The starting design was an 86-residue helical minibinder set against an ECF-subfamily RNA polymerase sigma-24 subunit from Marivirga. Its first two helices lay against the target's C-terminal region, and its last two against the N-terminal region. All structures and binding outcomes described here were computed, and none was measured.

Target sequence: MKQKLIQQFYQDYQEKLIKFAFALMRSQENAEEAVHNVFRRLWASDKLSEIEKPYPYLIQCTKFEAYAILAQEKKQKEVNLQFLKSEAEEKRLVETNENRLIQLRTAIDSLPPKCKKIMRLKVDDGLTHREISDYLKLSKKTVENQVTIAIKKIKKYLSDH

Starting binder: MKELYRTLFMIAFDSKSEEILELALSILFSNLTPEEASRMANAFFVIMDELDIDDEDAVEAIRQLFSDLSKEDVDLLIDAFLEYRR

The predicted pose of the binder on its target:
């Protein structure tokens, strides 16, 4: 009875959980190991009957197993190097993230005039497409088209830099 | 600043851009590396697009994915997600 229930759970969720684990781990082998560890623990416990929402619960378990594997890999690599993140490294991370905001603003500033005006209203003033349509006296379709163009150009800019 | 993050999230969702979502996450969660933010952005899109789950379960799954981060900041992401799904 428990074995059949776990087999059904495995069949229903395994492939989807592996996709999720792969997104976190970028290794098919590690993703499969993480998901197999999830079901191994479910077999060892009585929690299966208590699960009301399978996806949120299994995502939690899969994240835990994925991070455990990644942490062990990082620990092995760090044995050869100093491994604690310093205050200087954290400061550098904050500065890198600030530079990425500057890149976004630069990408917006490089847009054609109509795209740029619309995106500045969205980003700086928080306007919806309807509000922009009303403010600029443009059709809703025109605003939508310009946002699509802008997104495409911003994605290309960020990809190139 | 709430409006900037909401706008970035909405752009990322509409364009399905992992790069824009990664940028938004790295700015919002200042202690994430770009690599960590990229992995979390990829995992977020798996939840949103590939698991075929309802919005209530998706919200809870997103909370579990980001459970180690500030709840107030994760709520900004969740609010944008729910706005997008309407």
């Amino acid at each position: 009875m428990k074995q059949k229930l776990i087999q059904q759970f495995y069949q229903d969720y395994q492939e989807k959980l592996i996709k999720f684990a792969f997104a976190l781990m970028r290794s098919q082998e590690n993703a499969e190991e993480a998901v197999h560890n999830v079901f191994r623990r479910l077999w060892a416990s009585d929690k299966l009957s208590e699960i009301e929402k399978p996806y949120p619960y299994l995502i939690q378990c899969t994240k835990f197993e994925a991070y455990a594997i990644l942490a062990q890999e990082k620990k092995q690599k760090e044995v050869n190097l100093q491994f604690l993140k310093s205050e200087a490294e954290e400061k550098r991370l904050v500065e890198t993230n600030e530079n990425r905001l500057i890149q976004l603003r630069t990408a917006i500033d490089s847009l054609p005039p109509k795209c740029k005006k619309i995106m500045r209203l969205k980003v700086d003033d928080g306007l919806t497409h309807r509000e922009i349509s009303d403010y600029l006296k443009l059709s809703k379709k025109t605003v939508e088209n310009q946002v699509t163009i802008a997104i495409k150009k911003i994605k290309k800019y960020l990809s190139d830099h | 600043m709430k409006e900037l993050y909401r706008t970035l999230f909405m752009i990322a969702f509409d364009s399905k851009s992992e790069e824009i979502l990664e940028l938004a996450l790295s700015i919002l969660f200042s202690n994430l590396t770009p690599e960590e933010a990229s992995r979390m952005a990829n995992a977020f899109f798996v939840i949103m697009d590939e698991l075929d789950i309802d919005d209530e379960d998706a919200v809870e799954a997103i909370r579990q994915l980001f459970s180690d981060l500030s709840k107030e900041d994760v709520d900004l992401l969740i609010d944008a997600f729910l706005e997008y799904r309407r």

Each mutant was compared with the parent, the best design up to that point. The first had tyrosine in place of Glu35 and glycine in place of Glu50, binder residues that had formed salt bridges with target Arg26 and Lys19, respectively. This form was predicted to grip the target about as tightly, and the parent was kept. Both bridges vanished, but the binder shifted and found contacts with target Leu101 and Tyr55, which perhaps compensated.

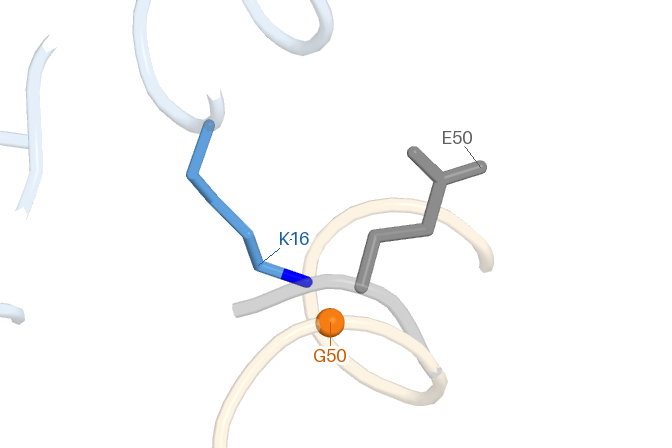
Glycine in place of Glu50 near target Lys16, with the parent overlaid on the new pose (old side chains gray, new ones orange, target residues blue). Here and below, any dashes link polar atoms that lie close in one sampled model; the discussion ignores those that don't recur across predictions.

The next mutant carried alanine in place of Glu22, tryptophan in place of Leu23 and Asn42, and isoleucine in place of Leu65. The original residues had met target Arg100, Arg100 and Leu104, Ala23, and Phe20 and Lys63, respectively. With these mutations, predicted binding stayed put, as did the parent. The tryptophans reached target Leu158, Phe22 and Arg26, possibly offsetting lost salt bridges to Arg100 and Lys19.

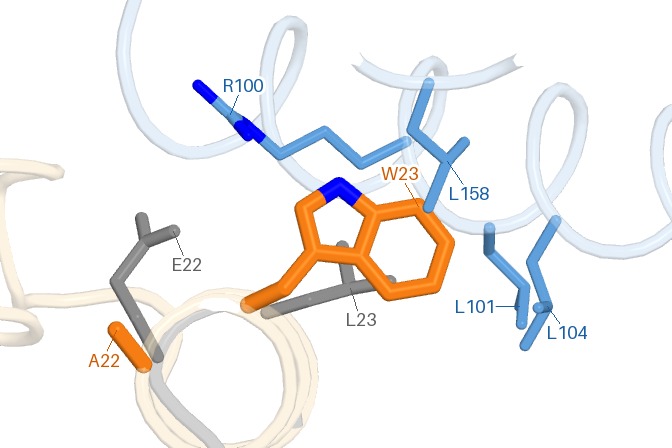
Tryptophan in place of Leu23 and alanine in place of Glu22, with target Arg100, Leu104 and Leu158.

Serine in place of Glu35, the partner of target Arg26, was combined with tyrosine in place of Leu65, which rested against target Phe20. The pair sharply lowered predicted affinity. No reliable pose emerged. Since the Glu35 bridge had already seemed dispensable, crowding by the tyrosine was the likelier cause.

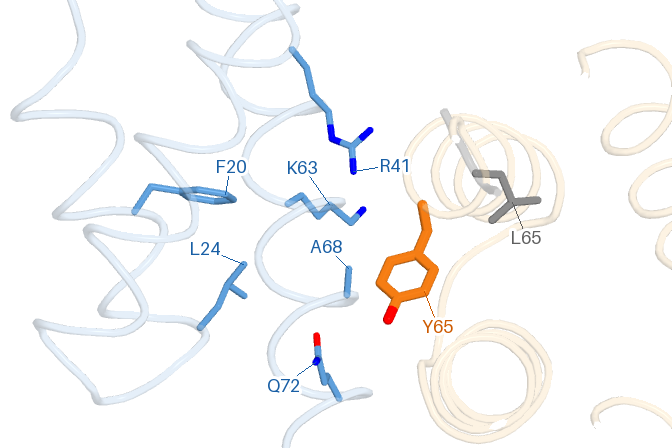
Tyrosine in place of Leu65, with target Phe20, Leu24 and Lys63.

Alanine in place of Asn42 changed a third-helix residue lying against target Ala23. After this mutation, predicted affinity was higher, and the mutant became the parent. Ala42 kept that contact, binder Ser30 gained a hydrogen bond to target Asn97, and the Glu35 bridge disappeared. A nonpolar side chain may have suited the neighboring methyl group better than an amide, although size was hardly decisive, given that tryptophan had been tolerated.

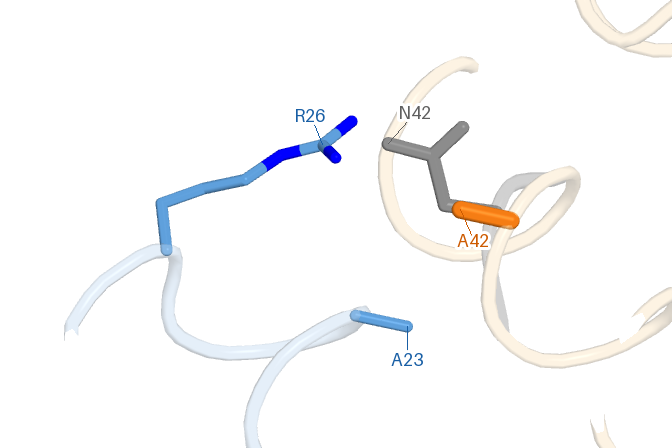
Alanine in place of Asn42, with target Ala23 and Arg26.

Tyrosine in place of Leu23, valine in place of Arg39, isoleucine in place of Glu50 and alanine in place of Glu60 came next. Leu23 had touched target Arg100 and Leu104, Arg39 had hydrogen-bonded to the target's Leu24 backbone, Glu50 had paired with target Lys19, and Glu60 had met target Pro56. This form was expected to hold far less tightly. Tyr23 bonded to target Gln103, but the Arg39 bond and Glu50 bridge were gone, and those losses may have outweighed it.

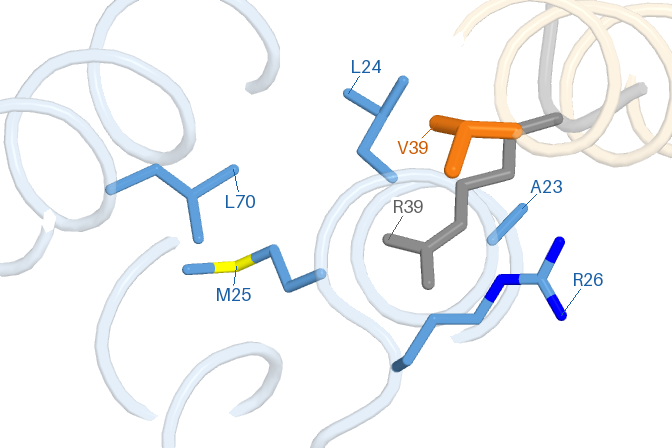
Valine in place of Arg39, with target Leu24 and Arg26.

Another mutant had valine in place of Glu60, beside target Pro56, and glutamate in place of Phe66, which only grazed target Lys63. With these changes, modelled binding fell steeply. Val60 still met Pro56 and Glu66 merely brushed target Tyr67, so the local contacts explained little. Replacing an aromatic ring with a charge may have disturbed the binder's own core.

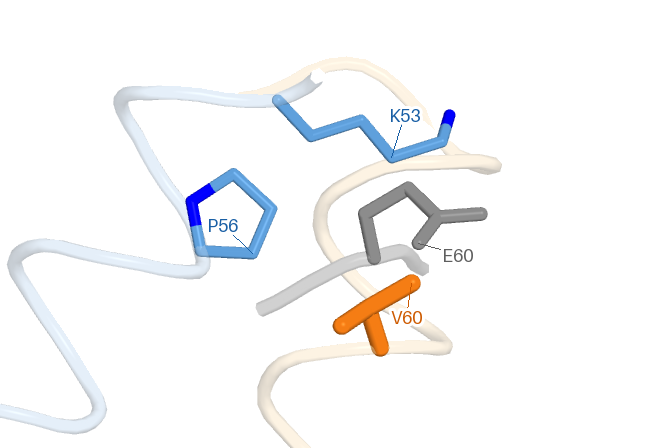
Valine in place of Glu60, with target Lys53 and Pro56.

Phenylalanine was then put in place of Leu4 and Arg39, aspartate in place of Ser17, and alanine in place of Glu22. Leu4 had skimmed target Leu101, Leu104 and Val123, while Arg39, Ser17 and Glu22 had engaged target Leu24, Lys155 and Arg100, respectively. The set lowered predicted affinity. Phe4 fitted more closely and Asp17 paired with Lys155, but the Arg100 bridge and hydrogen bonds to target Leu24, Arg26 and Asn97 were lost. Neither valine nor phenylalanine could supply the Arg39 hydrogen bond, a possible weakness shared by both mutants.

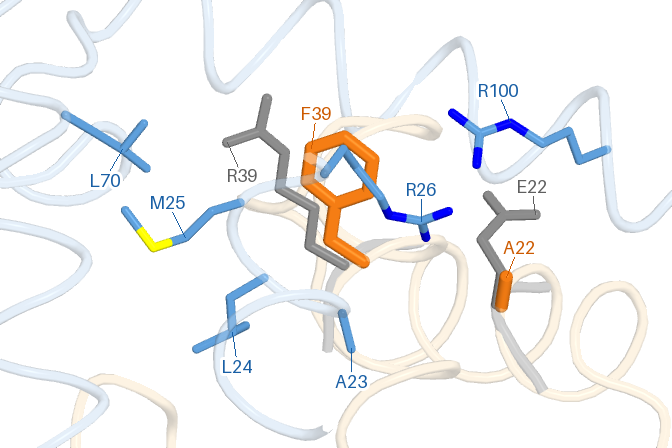
Phenylalanine in place of Arg39 and alanine in place of Glu22, with target Leu24, Arg26 and Arg100.

In the first helix, asparagine in place of Glu3 accompanied tyrosine in place of Ile11. Glu3 had hardly reached target Val123 and Gly126, whereas Ile11 leaned on target Ile151. Afterward, computed affinity was higher, and both mutations passed into the parent. Asn3 hydrogen-bonded to the Val123 backbone, and the tyrosine ring spanned target Thr148 and Ile151. Either could have helped anchor the helix.

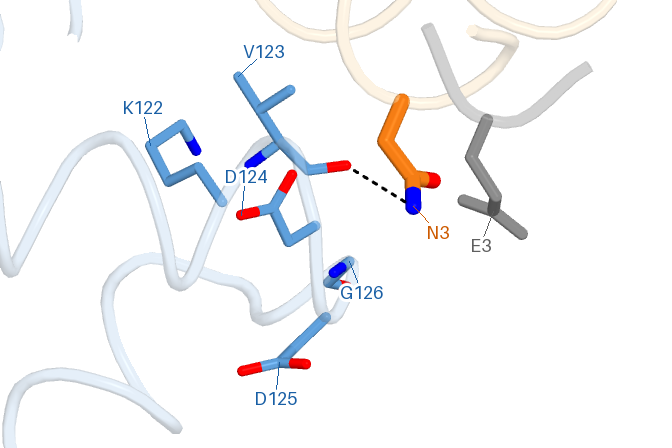
Asparagine in place of Glu3, with target Val123 and Gly126.

The following mutant had valine in place of Leu23 and Ala43, and glutamine in place of Asn31 and Asp68. Leu23 now touched target Leu158, Ala43 sat against target Phe20 and Leu24, Asn31 lay loosely near target Asn97, and Asp68 paired with target Lys63. This form was predicted to grip much less tightly. It could not be placed with confidence, so crowding at position 43 and loss of the charge at 68 remained conjectures.

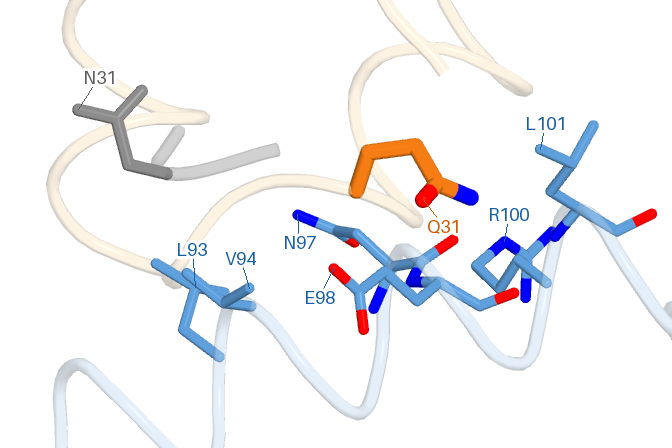
Glutamine in place of Asn31, overlaid on the parent's pose near target Leu93, Val94 and Asn97.

Phenylalanine in place of Leu23 and tyrosine in place of Ile27 were joined by glutamate in place of Gln64 and Asp68. The first two residues had touched target Leu158, and Arg100 and Leu101, respectively; the others had engaged target Gln60 and Lys63. With these mutations, predicted binding went up, and this mutant became the parent. Phe23 covered target Lys155 and Leu158, Tyr27 reached target Arg100, Leu104 and Leu158, and the glutamates preserved the earlier contacts. The rings plausibly buried more nonpolar surface, although no mutation was tested alone.

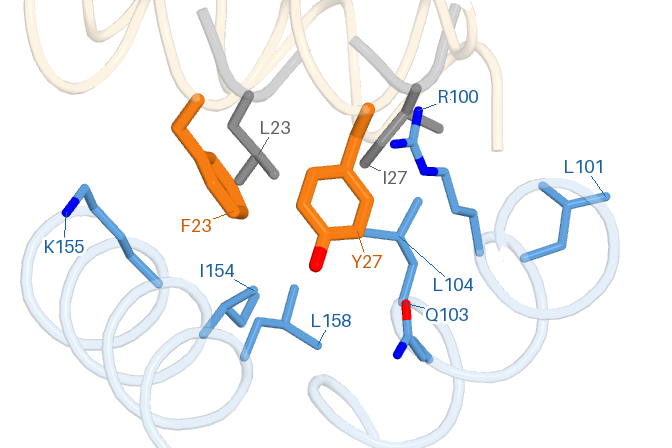
Tyrosine in place of Ile27 and phenylalanine in place of Leu23, with target Arg100, Leu104, Lys155 and Leu158.

Next came glutamate in place of Phe23, glutamine in place of Glu35, isoleucine in place of Ala42 and aspartate in place of Val46. Phe23 had covered target Lys155 and Leu158, Glu35 had grazed target Arg26, Ala42 had met target Ala23, and Val46 had touched target Lys19 and Phe20. The combination greatly reduced predicted affinity. No dependable pose was found, perhaps because two nonpolar contacts had received charges that were costly to bury.

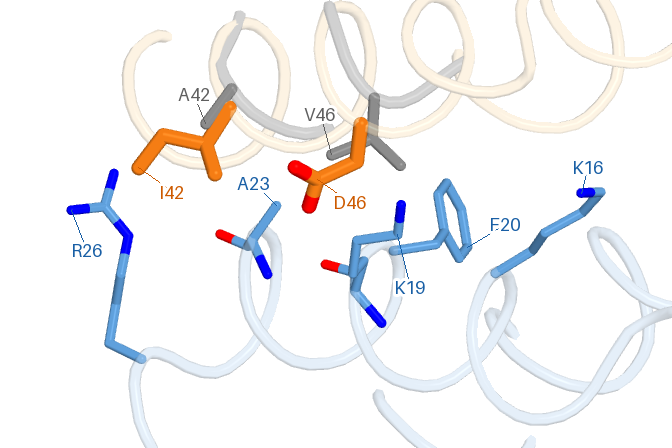
Aspartate in place of Val46 and isoleucine in place of Ala42, overlaid on the parent's pose near target Phe20 and Ala23.

Lysine in place of Glu35, at the fringe of target Arg26, was paired with isoleucine in place of Leu65, beside target Phe20 and Lys63. After these mutations, modelled affinity was lower. Ile65 kept its contacts and Lys35 made no lasting ones, while binder Ile47 left Phe20 and binder Arg39 left Arg26. Repulsion between Lys35 and Arg26 may have contributed.

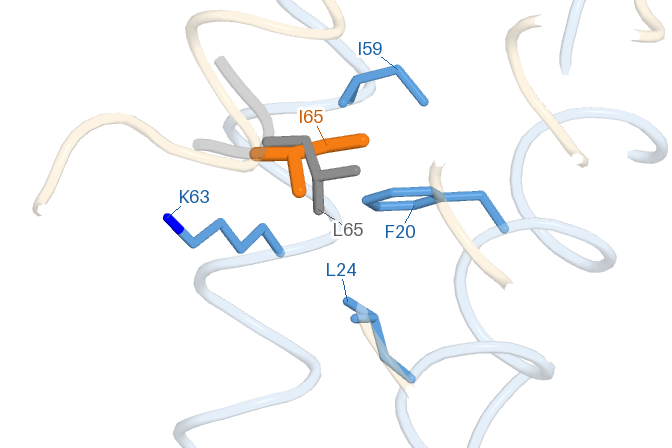
Isoleucine in place of Leu65, with target Phe20, Ile59 and Lys63.

Tryptophan in place of Val46 enlarged a residue lying against target Lys19 and Phe20. This form was predicted to hold less tightly. Trp46 retained only Lys19, suggesting that its ring could not settle against Phe20 as valine had.

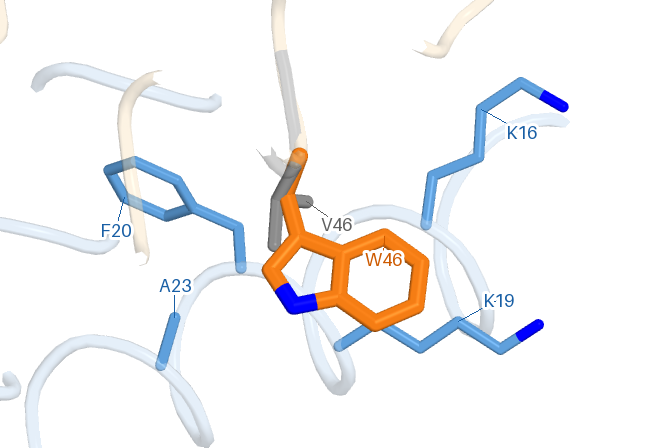
Tryptophan in place of Val46, with target Lys19 and Phe20.

Glutamine in place of Leu8 altered a first-helix contact with target Ile151. With this mutation, computed binding went down. Gln8 left Ile151 and only skimmed target Val123, and binder Asn3 lost its hydrogen bond. The polar amide probably suited this greasy patch poorly.

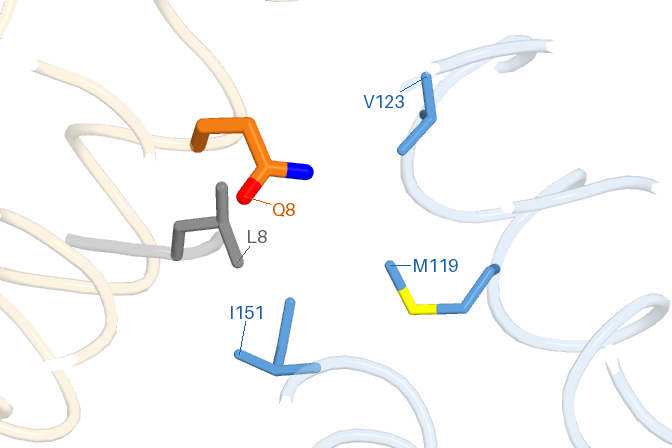
Glutamine in place of Leu8, with target Met119, Val123 and Ile151.

Lysine in place of Met1 and Ile53 came with methionine in place of Ala42 and glutamate in place of Asp52. Met1 had covered target Leu101, Leu104, Arg105 and Ile108, Ala42 had met target Ala23, Asp52 had paired with target Lys16, and Ile53 had touched target Lys16 and Tyr55. These mutations lowered predicted affinity. Met42 added target Phe22, but Lys1 kept only Leu101, and residues 52 and 53 disengaged. The lysines were probably poor substitutes beside nonpolar and positively charged groups.

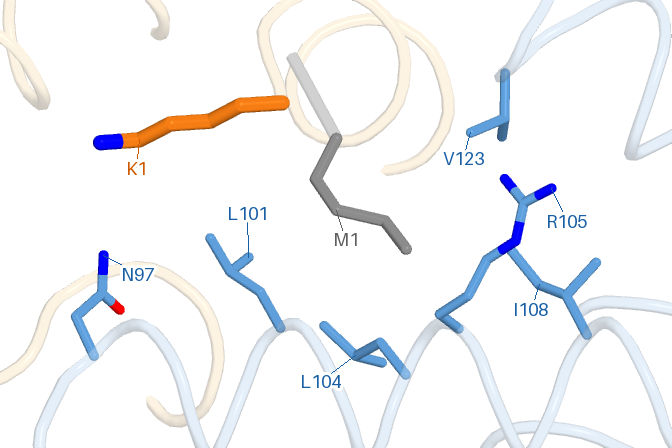
Lysine in place of Met1, with target Leu101, Leu104, Arg105 and Ile108.

The best design overall was therefore the parent carrying Asn3, Tyr11, Phe23, Tyr27, Ala42, Glu64 and Glu68. It was predicted to bind far better than the starting design, with a confidently modelled interface.

Final binder: MKNLYRTLFMYAFDSKSEEILEFALSYLFSNLTPEEASRMAAAFFVIMDELDIDDEDAVEAIRELFSELSKEDVDLLIDAFLEYRR

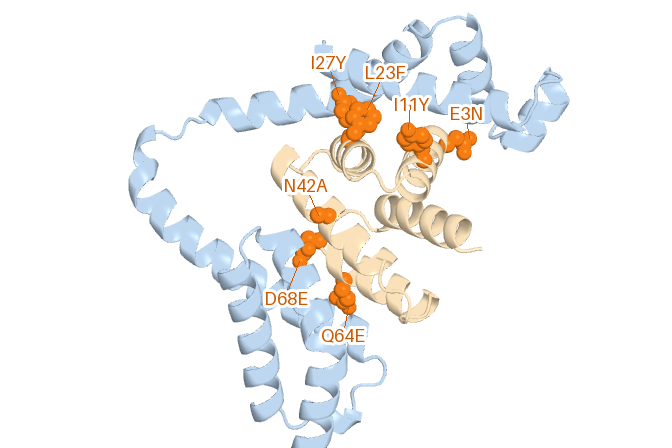
The final complex, with the target pale blue, the binder pale orange and the mutated side chains as orange spheres.

The predictions favored a binder that covered two nonpolar patches. Against target Leu101, Leu104, Val123, Ile151 and Leu158, they favored nonpolar side chains at binder positions 1, 4 and 8 and aromatic rings at 11, 23 and 27. Against target Phe20, Ala23 and Leu24, they favored alanines at 42 and 43, valine at 46, and aliphatic residues at 47 and 65. Around these patches, the preferred design kept hydrogen bonds from Asn3 and Arg39 to the target backbone, with acidic residues facing target Lys16, Lys53, Lys63 and Lys155. The predictions argued against glutamine at 8 and tryptophan at 46 and, less certainly because the mutations came in groups, against tyrosine at 65, removal of Arg39, and charges at 1, 23, 46, 53 or 66.